Fitting a nanobody to a bacterial toxin

The site on this bacterial toxin posed a mixed chemical problem. Its helices presented aromatic rings beside charged side chains, while its loops offered polar groups and exposed backbone. A binder had to cover the greasy surfaces and also replace the water that it displaced from the polar ones.

The target sequence: MSSPEAPRRIALSPRAKQDFIDILRYTGETWGQEQLHAYRNKLDGALQRIARNPSIGNRAPELPETHRLYFAGSHVIVYRAQDSSIALVRILHQRMSLTRHL

The starting nanobody: EVQLVESGGGVVQPGGSLRLSCAASGFTFNRYSMYWYRQAAGIERELIASIDSEGFALYVDSVKGRFTISRDNSENTMYLQMNSLRAEDTGLYYCAAAGPGGSRSPDYWGQGTLVTVSS

Modelled complex:
């Protein structure tokens, strides 16, 4: 490939930042620091896949047309693709109601 | 009706192995994170392992390296391979479904299967 595509920048909303903090705190308290690092790497990998291909996530009827979902194991990443960036809206547990938590 | 049914418990000597199974029905198994808990007499249930819908496994320190959680989404079944068993592993082992969302309690529980490690 003579001209690689740059991944879009990821901007976390305040709510998505808090979601990420809460997930890491729970993981560290429950599973320990080594596995916290492993799970963080799993989530970071999911974010990088979204950044490289923003259409990878699914749309859902209960979300605005701009929003997509990416399932990363136990969590669902809710995001919007923008021209030059990805806006992370939330990182929710897969069982949480999307309409109640957006 | 949601059901989680554990099996495979029994009596083994220290150093022995057992494989527990959890057969699930009544929900979309491949979309749930699954958990093993255990309960010794007189103690609260403790979470010991989890596996997410993509097969990513996590273990508490007391079982890490000895126990292996796995799942077969085509069979709606979760497993716990327990090696190098110790007397302190004795207890009632429960499978459970759910995650940390707004609550850290599982939504669904099995009845438990008894594991006894004794000489």
């Amino acid at each position: 490939m003579s001209s690689p595509e740059a991944p879009r920048r990821i901007a976390l909303s305040p709510r998505a930042k808090q979601d990420f903090i809460d997930i890491l705190r729970y993981t560290g308290e429950t599973w320990g620091q080594e596995q916290l690092h492993a799970y963080r790497n799993k989530l970071d990998g999911a974010l990088q896949r979204i950044a490289r291909n923003p259409s990878i996530g699914n749309r859902a009827p209960e979300l605005p047309e701009t929003h997509r979902l990416y399932f990363a194991g136990s969590h669902v990443i809710v995001y919007r693709a923008q021209d030059s960036s990805i806006a992370l809206v939330r990182i929710l547990h897969q069982r949480m109601s999307l309409t109640r938590h957006l | 009706e949601v059901q989680l049914v554990e099996s495979g418990g029994g009596v083994v000597q220290p150093g022995g192995s057992l494989r527990l199974s959890c057969a699930a029905s009544g929900f979309t198994f491949n979309r749930y994170s699954m958990y093993w808990y255990r309960q010794a007499a007189g103690i609260e249930r403790e979470l010991i392992a989890s596996i997410d819908s993509e097969g990513f496994a996590l273990y508490v320190d007391s079982v890490k390296g000895r126990f292996t959680i796995s799942r077969d989404n085509s069979e709606n079944t979760m497993y716990l391979q327990m090696n190098s068993l110790r007397a302190e592993d004795t207890g009632l082992y429960y499978c459970a479904a759910a995650g940390p969302g707004g609550s850290r309690s599982p939504d669904y529980w099995g009845q438990g299967t008894l594991v006894t490690v004794s000489s």

Every structure and binding outcome here was computed, and nothing was measured. Residues are numbered sequentially along each chain, not by an antibody scheme.

At the start, the binder's second hypervariable loop, CDR2, lay against the helical part of the site together with nearby framework residues, while CDR1 reached target Ser74 and Gln94 and CDR3 touched target Tyr26. Each mutant was made from, and compared with, the best design so far, called the baseline.

The first mutant, S50G, removed a CDR2 side chain that rested on target Trp31. The change was predicted to be tolerated, and the baseline stayed. Gly50 only grazed the indole ring, but binder Tyr35 now packed against it, perhaps making up the loss.

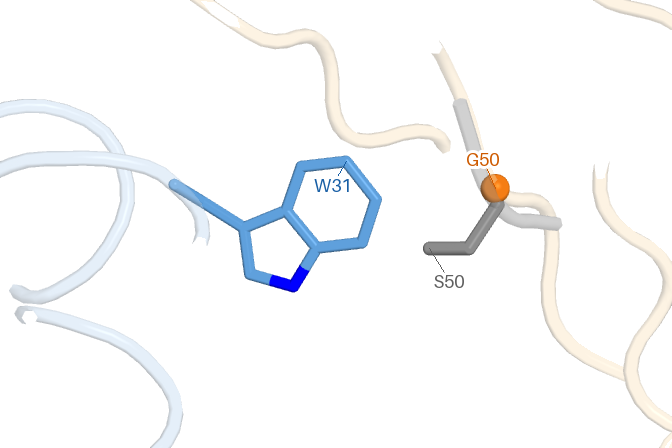
S50G beside target Trp31, with the old side chain in gray, the new residue in orange and the target in blue. These views use one predicted model apiece and draw its polar contacts as dashes; the text follows the consensus of the predictions, so the two can differ.

F56L replaced a CDR2 ring that lay against target Ala38, Tyr39 and Lys42. Predicted affinity decreased sharply, and the mutant could not be placed reliably on the toxin. Leucine is also hydrophobic, so this helical surface probably needed the breadth and flatness of the ring.

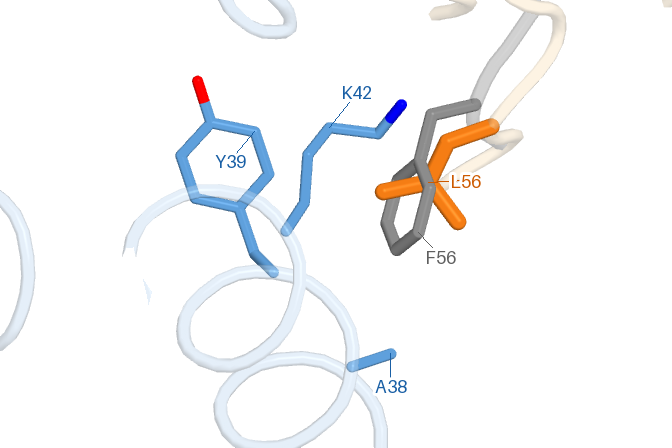
F56L with target Ala38, Tyr39 and Lys42.

Y59V changed a CDR2 residue whose backbone hydrogen-bonded to target Gln35. It was predicted to be severely damaging, and no dependable binding geometry emerged. Valine has the same backbone groups, so that contact did not explain the result. The tyrosine may have supported the local fold.

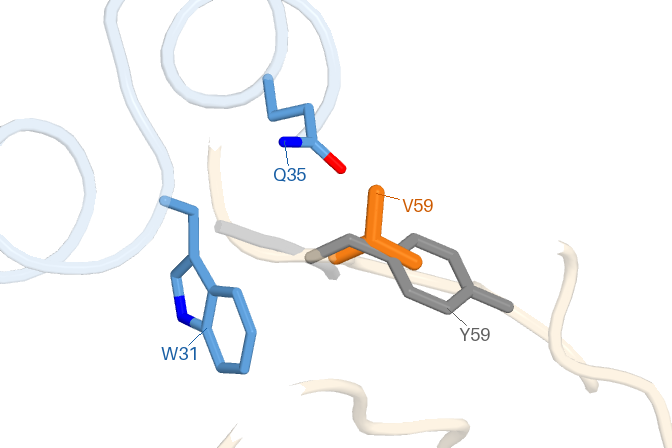
Y59V near target Trp31 and Gln35.

Y35H/S50W/G101I altered all three CDRs. Binder Tyr35 had brushed target His93, Ser50 had rested on target Trp31, and Gly101 had skimmed target Met96. The combination was predicted to be harmless but was not carried forward. His35 had no stable contact, Trp50 packed against target Trp31, Tyr39 and Ser74, and Ile101 against target Arg95 and Met96. The added packing brought no net gain, although opposing effects could have cancelled.

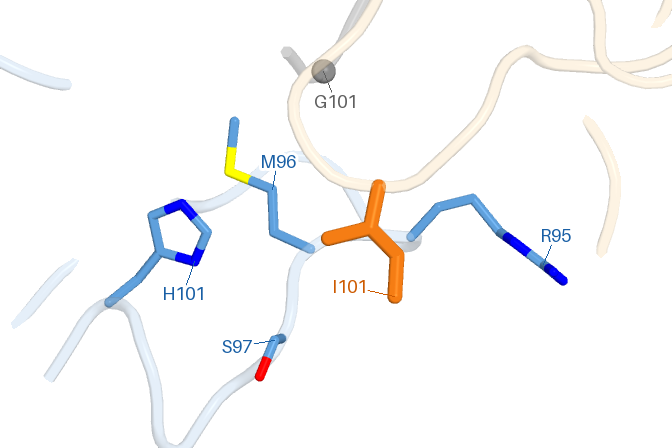
G101I with target Arg95, Met96 and Ser97, the old binder superimposed on the new pose.

L58N put an amide in place of a CDR2 leucine that packed against target Trp31 and Gln35. This mutant was expected to be a much weaker binder, and its position on the target was uncertain. Asparagine is costly to strip of water and was probably a poor cover for the indole.

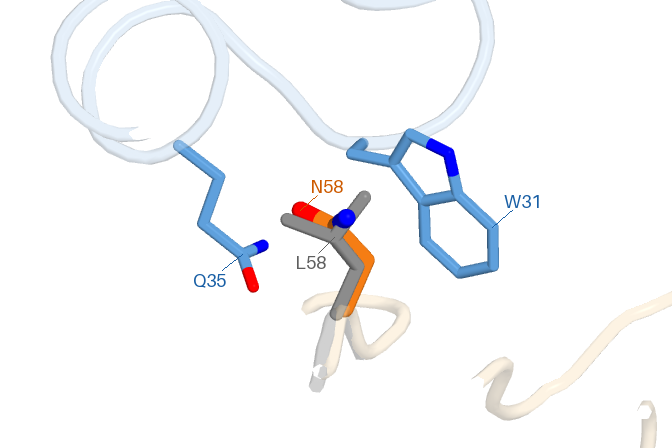
L58N laid onto the earlier design's pose, beside target Trp31 and Gln35.

P100S exchanged a CDR3 proline that had no consistent contact with the toxin. Predicted affinity increased, and the mutant became the baseline. Ser100 made only glancing contact with target Arg95, too little to explain the gain. Proline restricts the backbone, so its removal may have let the loop settle more favorably.

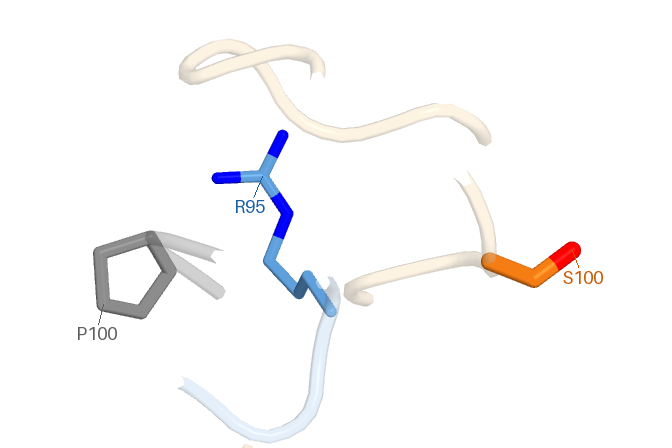
P100S near target Arg95, with the old binder overlaid on the new pose.

S33I took away a CDR1 hydroxyl at a position that hydrogen-bonded to target Ser74 and Gln94. The change was predicted to be harmful. Ile33 packed against both residues without bonding to them. Hydrogen bonds from binder Arg31 to target Gln94 and from binder Glu54 to target Gly73 also disappeared, although binder Gly101 gained a backbone bond to target Gln94. A branched hydrocarbon seemed ill suited to this polar spot.

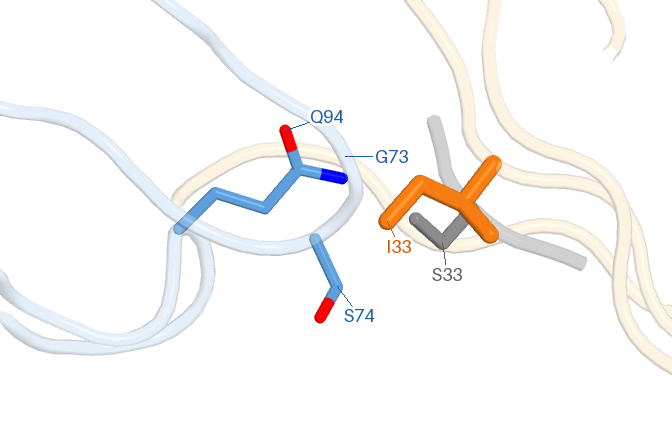
S33I among target Gly73, Ser74 and Gln94.

S33N/Y59H/G101Q changed that serine again, along with Tyr59 and Gly101, whose backbones bonded to target Gln35 and Arg95, respectively. Predicted affinity decreased greatly. His59 kept its bond, but Asn33 scarcely reached target Ser74 and Gln94, and Gln101 had no lasting partner. Binder Glu54 lost its bond to target Gly73, and binder Ala98 came away from target Arg95. Several polar contacts seemed to fail together, and no single change could be blamed.

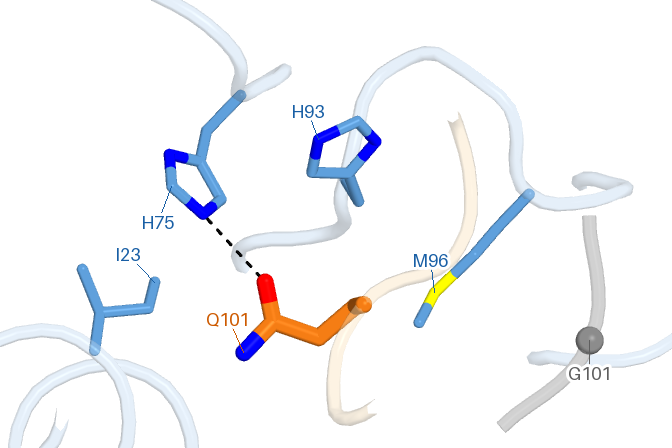
G101Q with target Ile23, His75, His93 and Met96, the old binder laid onto the new pose.

In Y35G/G102L/S105R, the old Tyr35 had brushed target His93, while in CDR3 Gly102 had grazed target Arg95 and the Ser105 backbone had bonded to it. The set was predicted to be damaging. Gly35 and Arg105 held no steady contacts, Leu102 lightly touched target Tyr26 and Ser74, and binder Ala98 again left target Arg95. A looser hold on that arginine may have contributed, possibly worsened by the added positive charge.

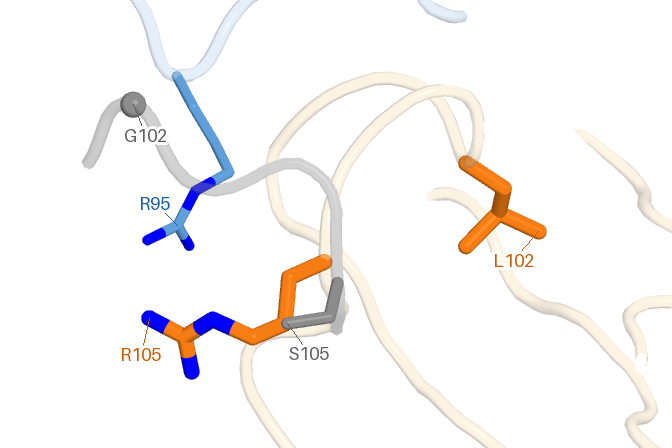
G102L and S105R near target Arg95, with the old binder superimposed on the new pose.

Y35D/D52E/E54L altered Tyr35, at the edge of target His93, and both CDR2 acids that formed salt bridges with target Lys42. Asp52 had also packed against target Gly73 and Ser74, and Glu54 had bonded to that glycine's backbone. The mutant was expected to be a far weaker binder. No reliable complex was modelled. Disturbed charge pairing was a plausible cause, though the three changes were not separated.

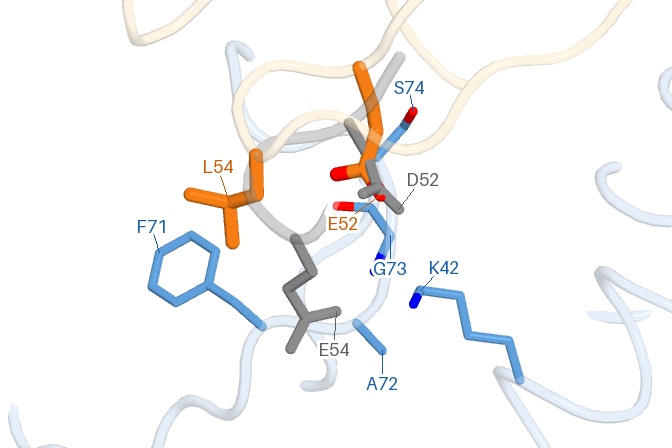
D52E and E54L with target Lys42 and the stretch from Phe71 to Ser74.

D52M changed only the aspartate that paired with target Lys42 and lay against target Gly73 and Ser74. Predicted affinity decreased steeply, leaving no trustworthy pose. Methionine is longer and uncharged, so a lost salt bridge, crowding or both could have been responsible.

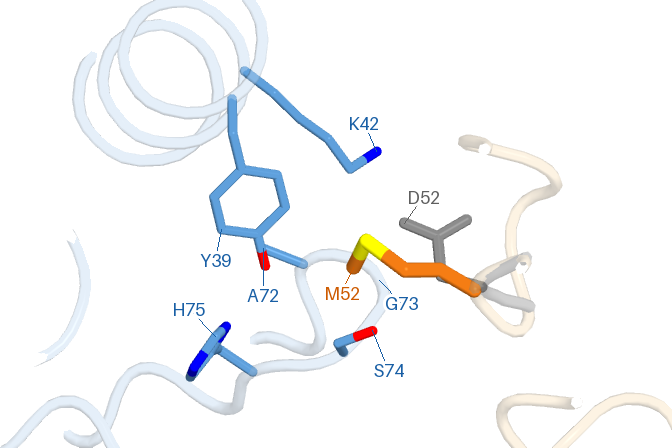
D52M laid onto the earlier design's pose, near target Tyr39, Lys42, Gly73 and Ser74.

E54T/L58S/S105E replaced the glutamate that engaged target Lys42 and Gly73, the leucine on target Trp31 and Gln35, and the serine whose backbone bonded to target Arg95. It was predicted to be very harmful, and its contacts could not be assigned with confidence. As with L58N, a polar residue at binder position 58 may have hurt, but so may the removal of a salt bridge.

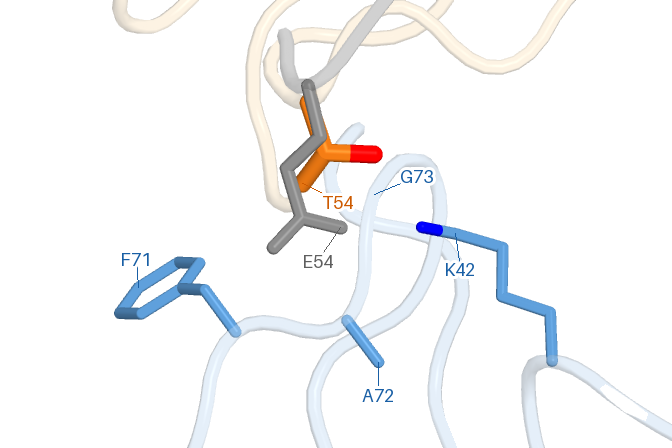
E54T laid onto the earlier design's pose, with target Lys42, Phe71, Ala72 and Gly73.

S50D placed an acid where the CDR2 serine rested on target Trp31. The change was predicted to be advantageous and joined P100S in the baseline. Asp50 kept the packing and added a hydrogen bond to target Ser74, a likely source of the gain. Binder Tyr32 also came against target Gln94, and binder Ser33 replaced Glu54 in bonding to the backbone of target Gly73.

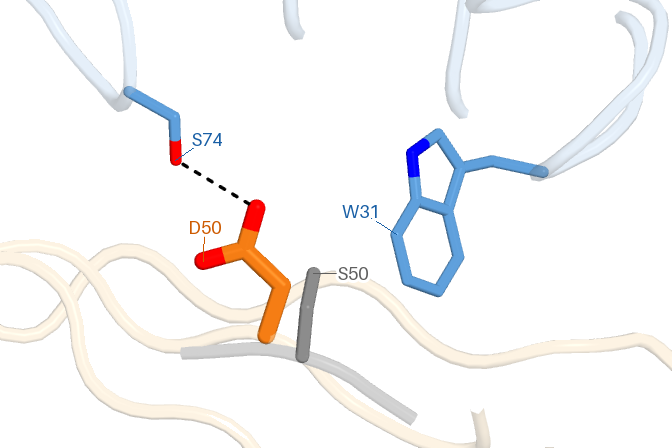
S50D with target Trp31 and Ser74.

Y32T shortened the CDR1 residue that now lay against target Gln94. Predicted affinity decreased. Thr32 hardly reached the glutamine, and binder Ser33 traded its bond to target Gly73 for one to target Gln94. Threonine was probably too short to supply the ring's packing surface.

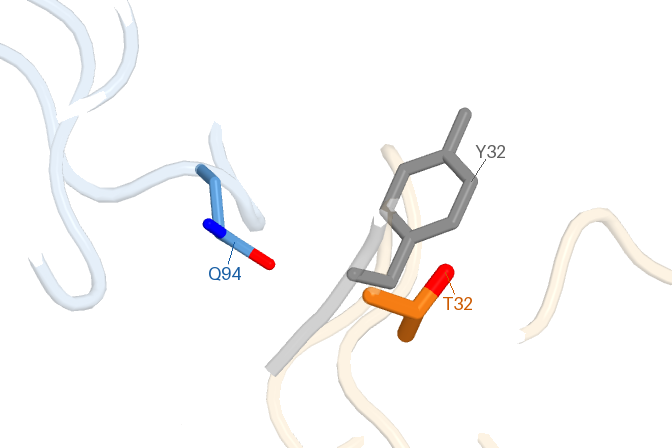
Y32T beside target Gln94.

D50S/A98G/D107E reverted Asp50, which touched target Trp31 and bonded to target Ser74, and changed two CDR3 residues: Ala98, which packed against target Arg95, and Asp107, which had no regular partner. The mutant was expected to be a stronger binder and became the baseline. Ser50 kept only the tryptophan contact, and Gly98 skimmed target Gln94 and Met96. Glu107 packed against target Arg95 and Met96, and hydrogen-bonded to the target backbone at Met96 and Ser97 and to the Ser97 side chain. Its extra methylene plausibly brought the carboxylate within reach of that loop, although no mutant tested D107E alone.

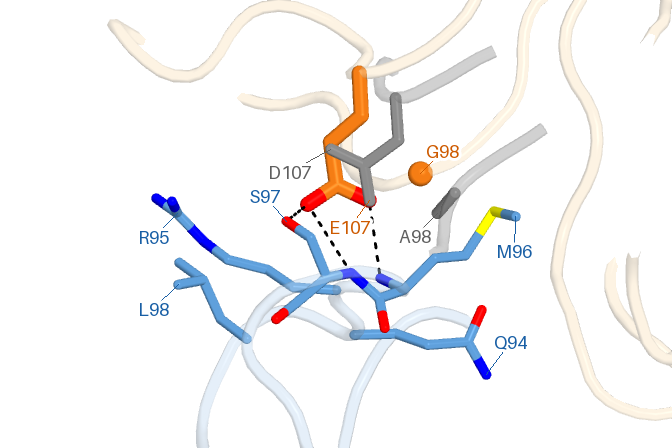
D107E and A98G along the target stretch from Gln94 to Leu98.

Y35H, now made alone, replaced a CDR1 tyrosine that in this baseline hydrogen-bonded to target Ser74. It was predicted to be damaging. His35 made no stable contact, and the binder shifted. Its Phe27 left target Met96, and its Tyr32 moved from target Gln94 and Met96 to Arg95, while its Asp52 and Glu54 regained contacts with target Ser74 and Gly73. The same change may have been tolerated earlier because the tyrosine had no such bond to lose, or because the accompanying changes compensated.

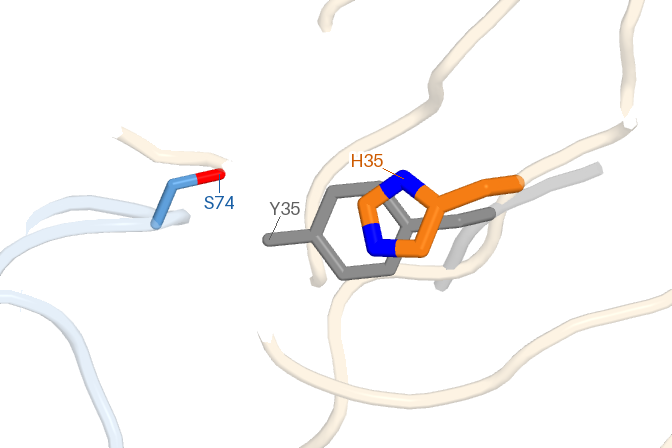
Y35H beside target Ser74.

D52E lengthened the CDR2 acid that paired with target Lys42 and rested on target Gly73. Predicted affinity decreased sharply, and no convincing complex was obtained. Since the charge was preserved, this result and D52M together suggested that the position needed a side chain as short as aspartate.

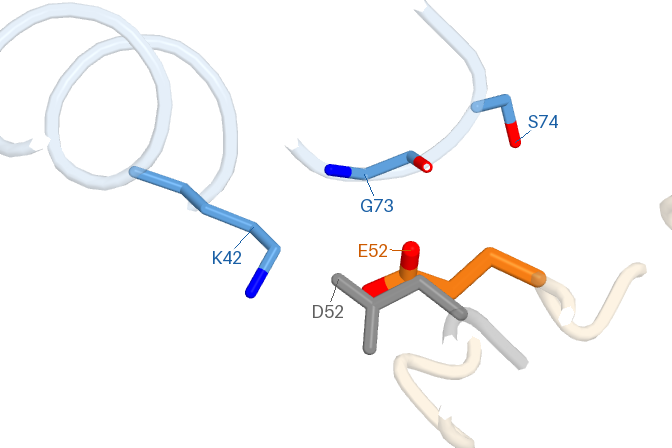
D52E with target Lys42, Gly73 and Ser74.

The best design overall carried A98G/P100S/D107E, with position 50 back at serine. Its interface was modelled with confidence, and it was expected to be a much stronger binder than the starting nanobody.

The final sequence: EVQLVESGGGVVQPGGSLRLSCAASGFTFNRYSMYWYRQAAGIERELIASIDSEGFALYVDSVKGRFTISRDNSENTMYLQMNSLRAEDTGLYYCAAGGSGGSRSPEYWGQGTLVTVSS

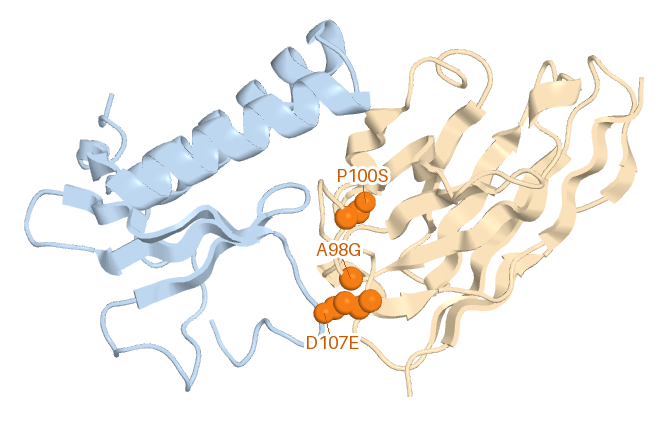
The whole final complex, with the target in pale blue, the binder in pale orange and the side chains that differ from the start as orange spheres.

On the helical side of this target, the predictions favored an aromatic ring at binder position 56 and a hydrophobic leucine at 58 over target Trp31, with binder Tyr59 retained alongside. They favored a short acid at binder position 52 facing target Lys42, joined by binder Glu54, which was never changed alone. Position 50 was more permissive, accepting glycine and gaining from aspartate in one background.

On the loop side, the predictions favored a small hydrogen-bonding serine at binder position 33, tyrosines at 32 and 35, and serine over proline at 100. They also favored the combination that included Gly98 and Glu107, whose longer acid reached target Met96 and Ser97. The changes to avoid were greasy bulk at 33, polar residues at 58, longer side chains at 52 and loss of the aromatic rings at 32, 56 and 59, even where a substitution looked conservative.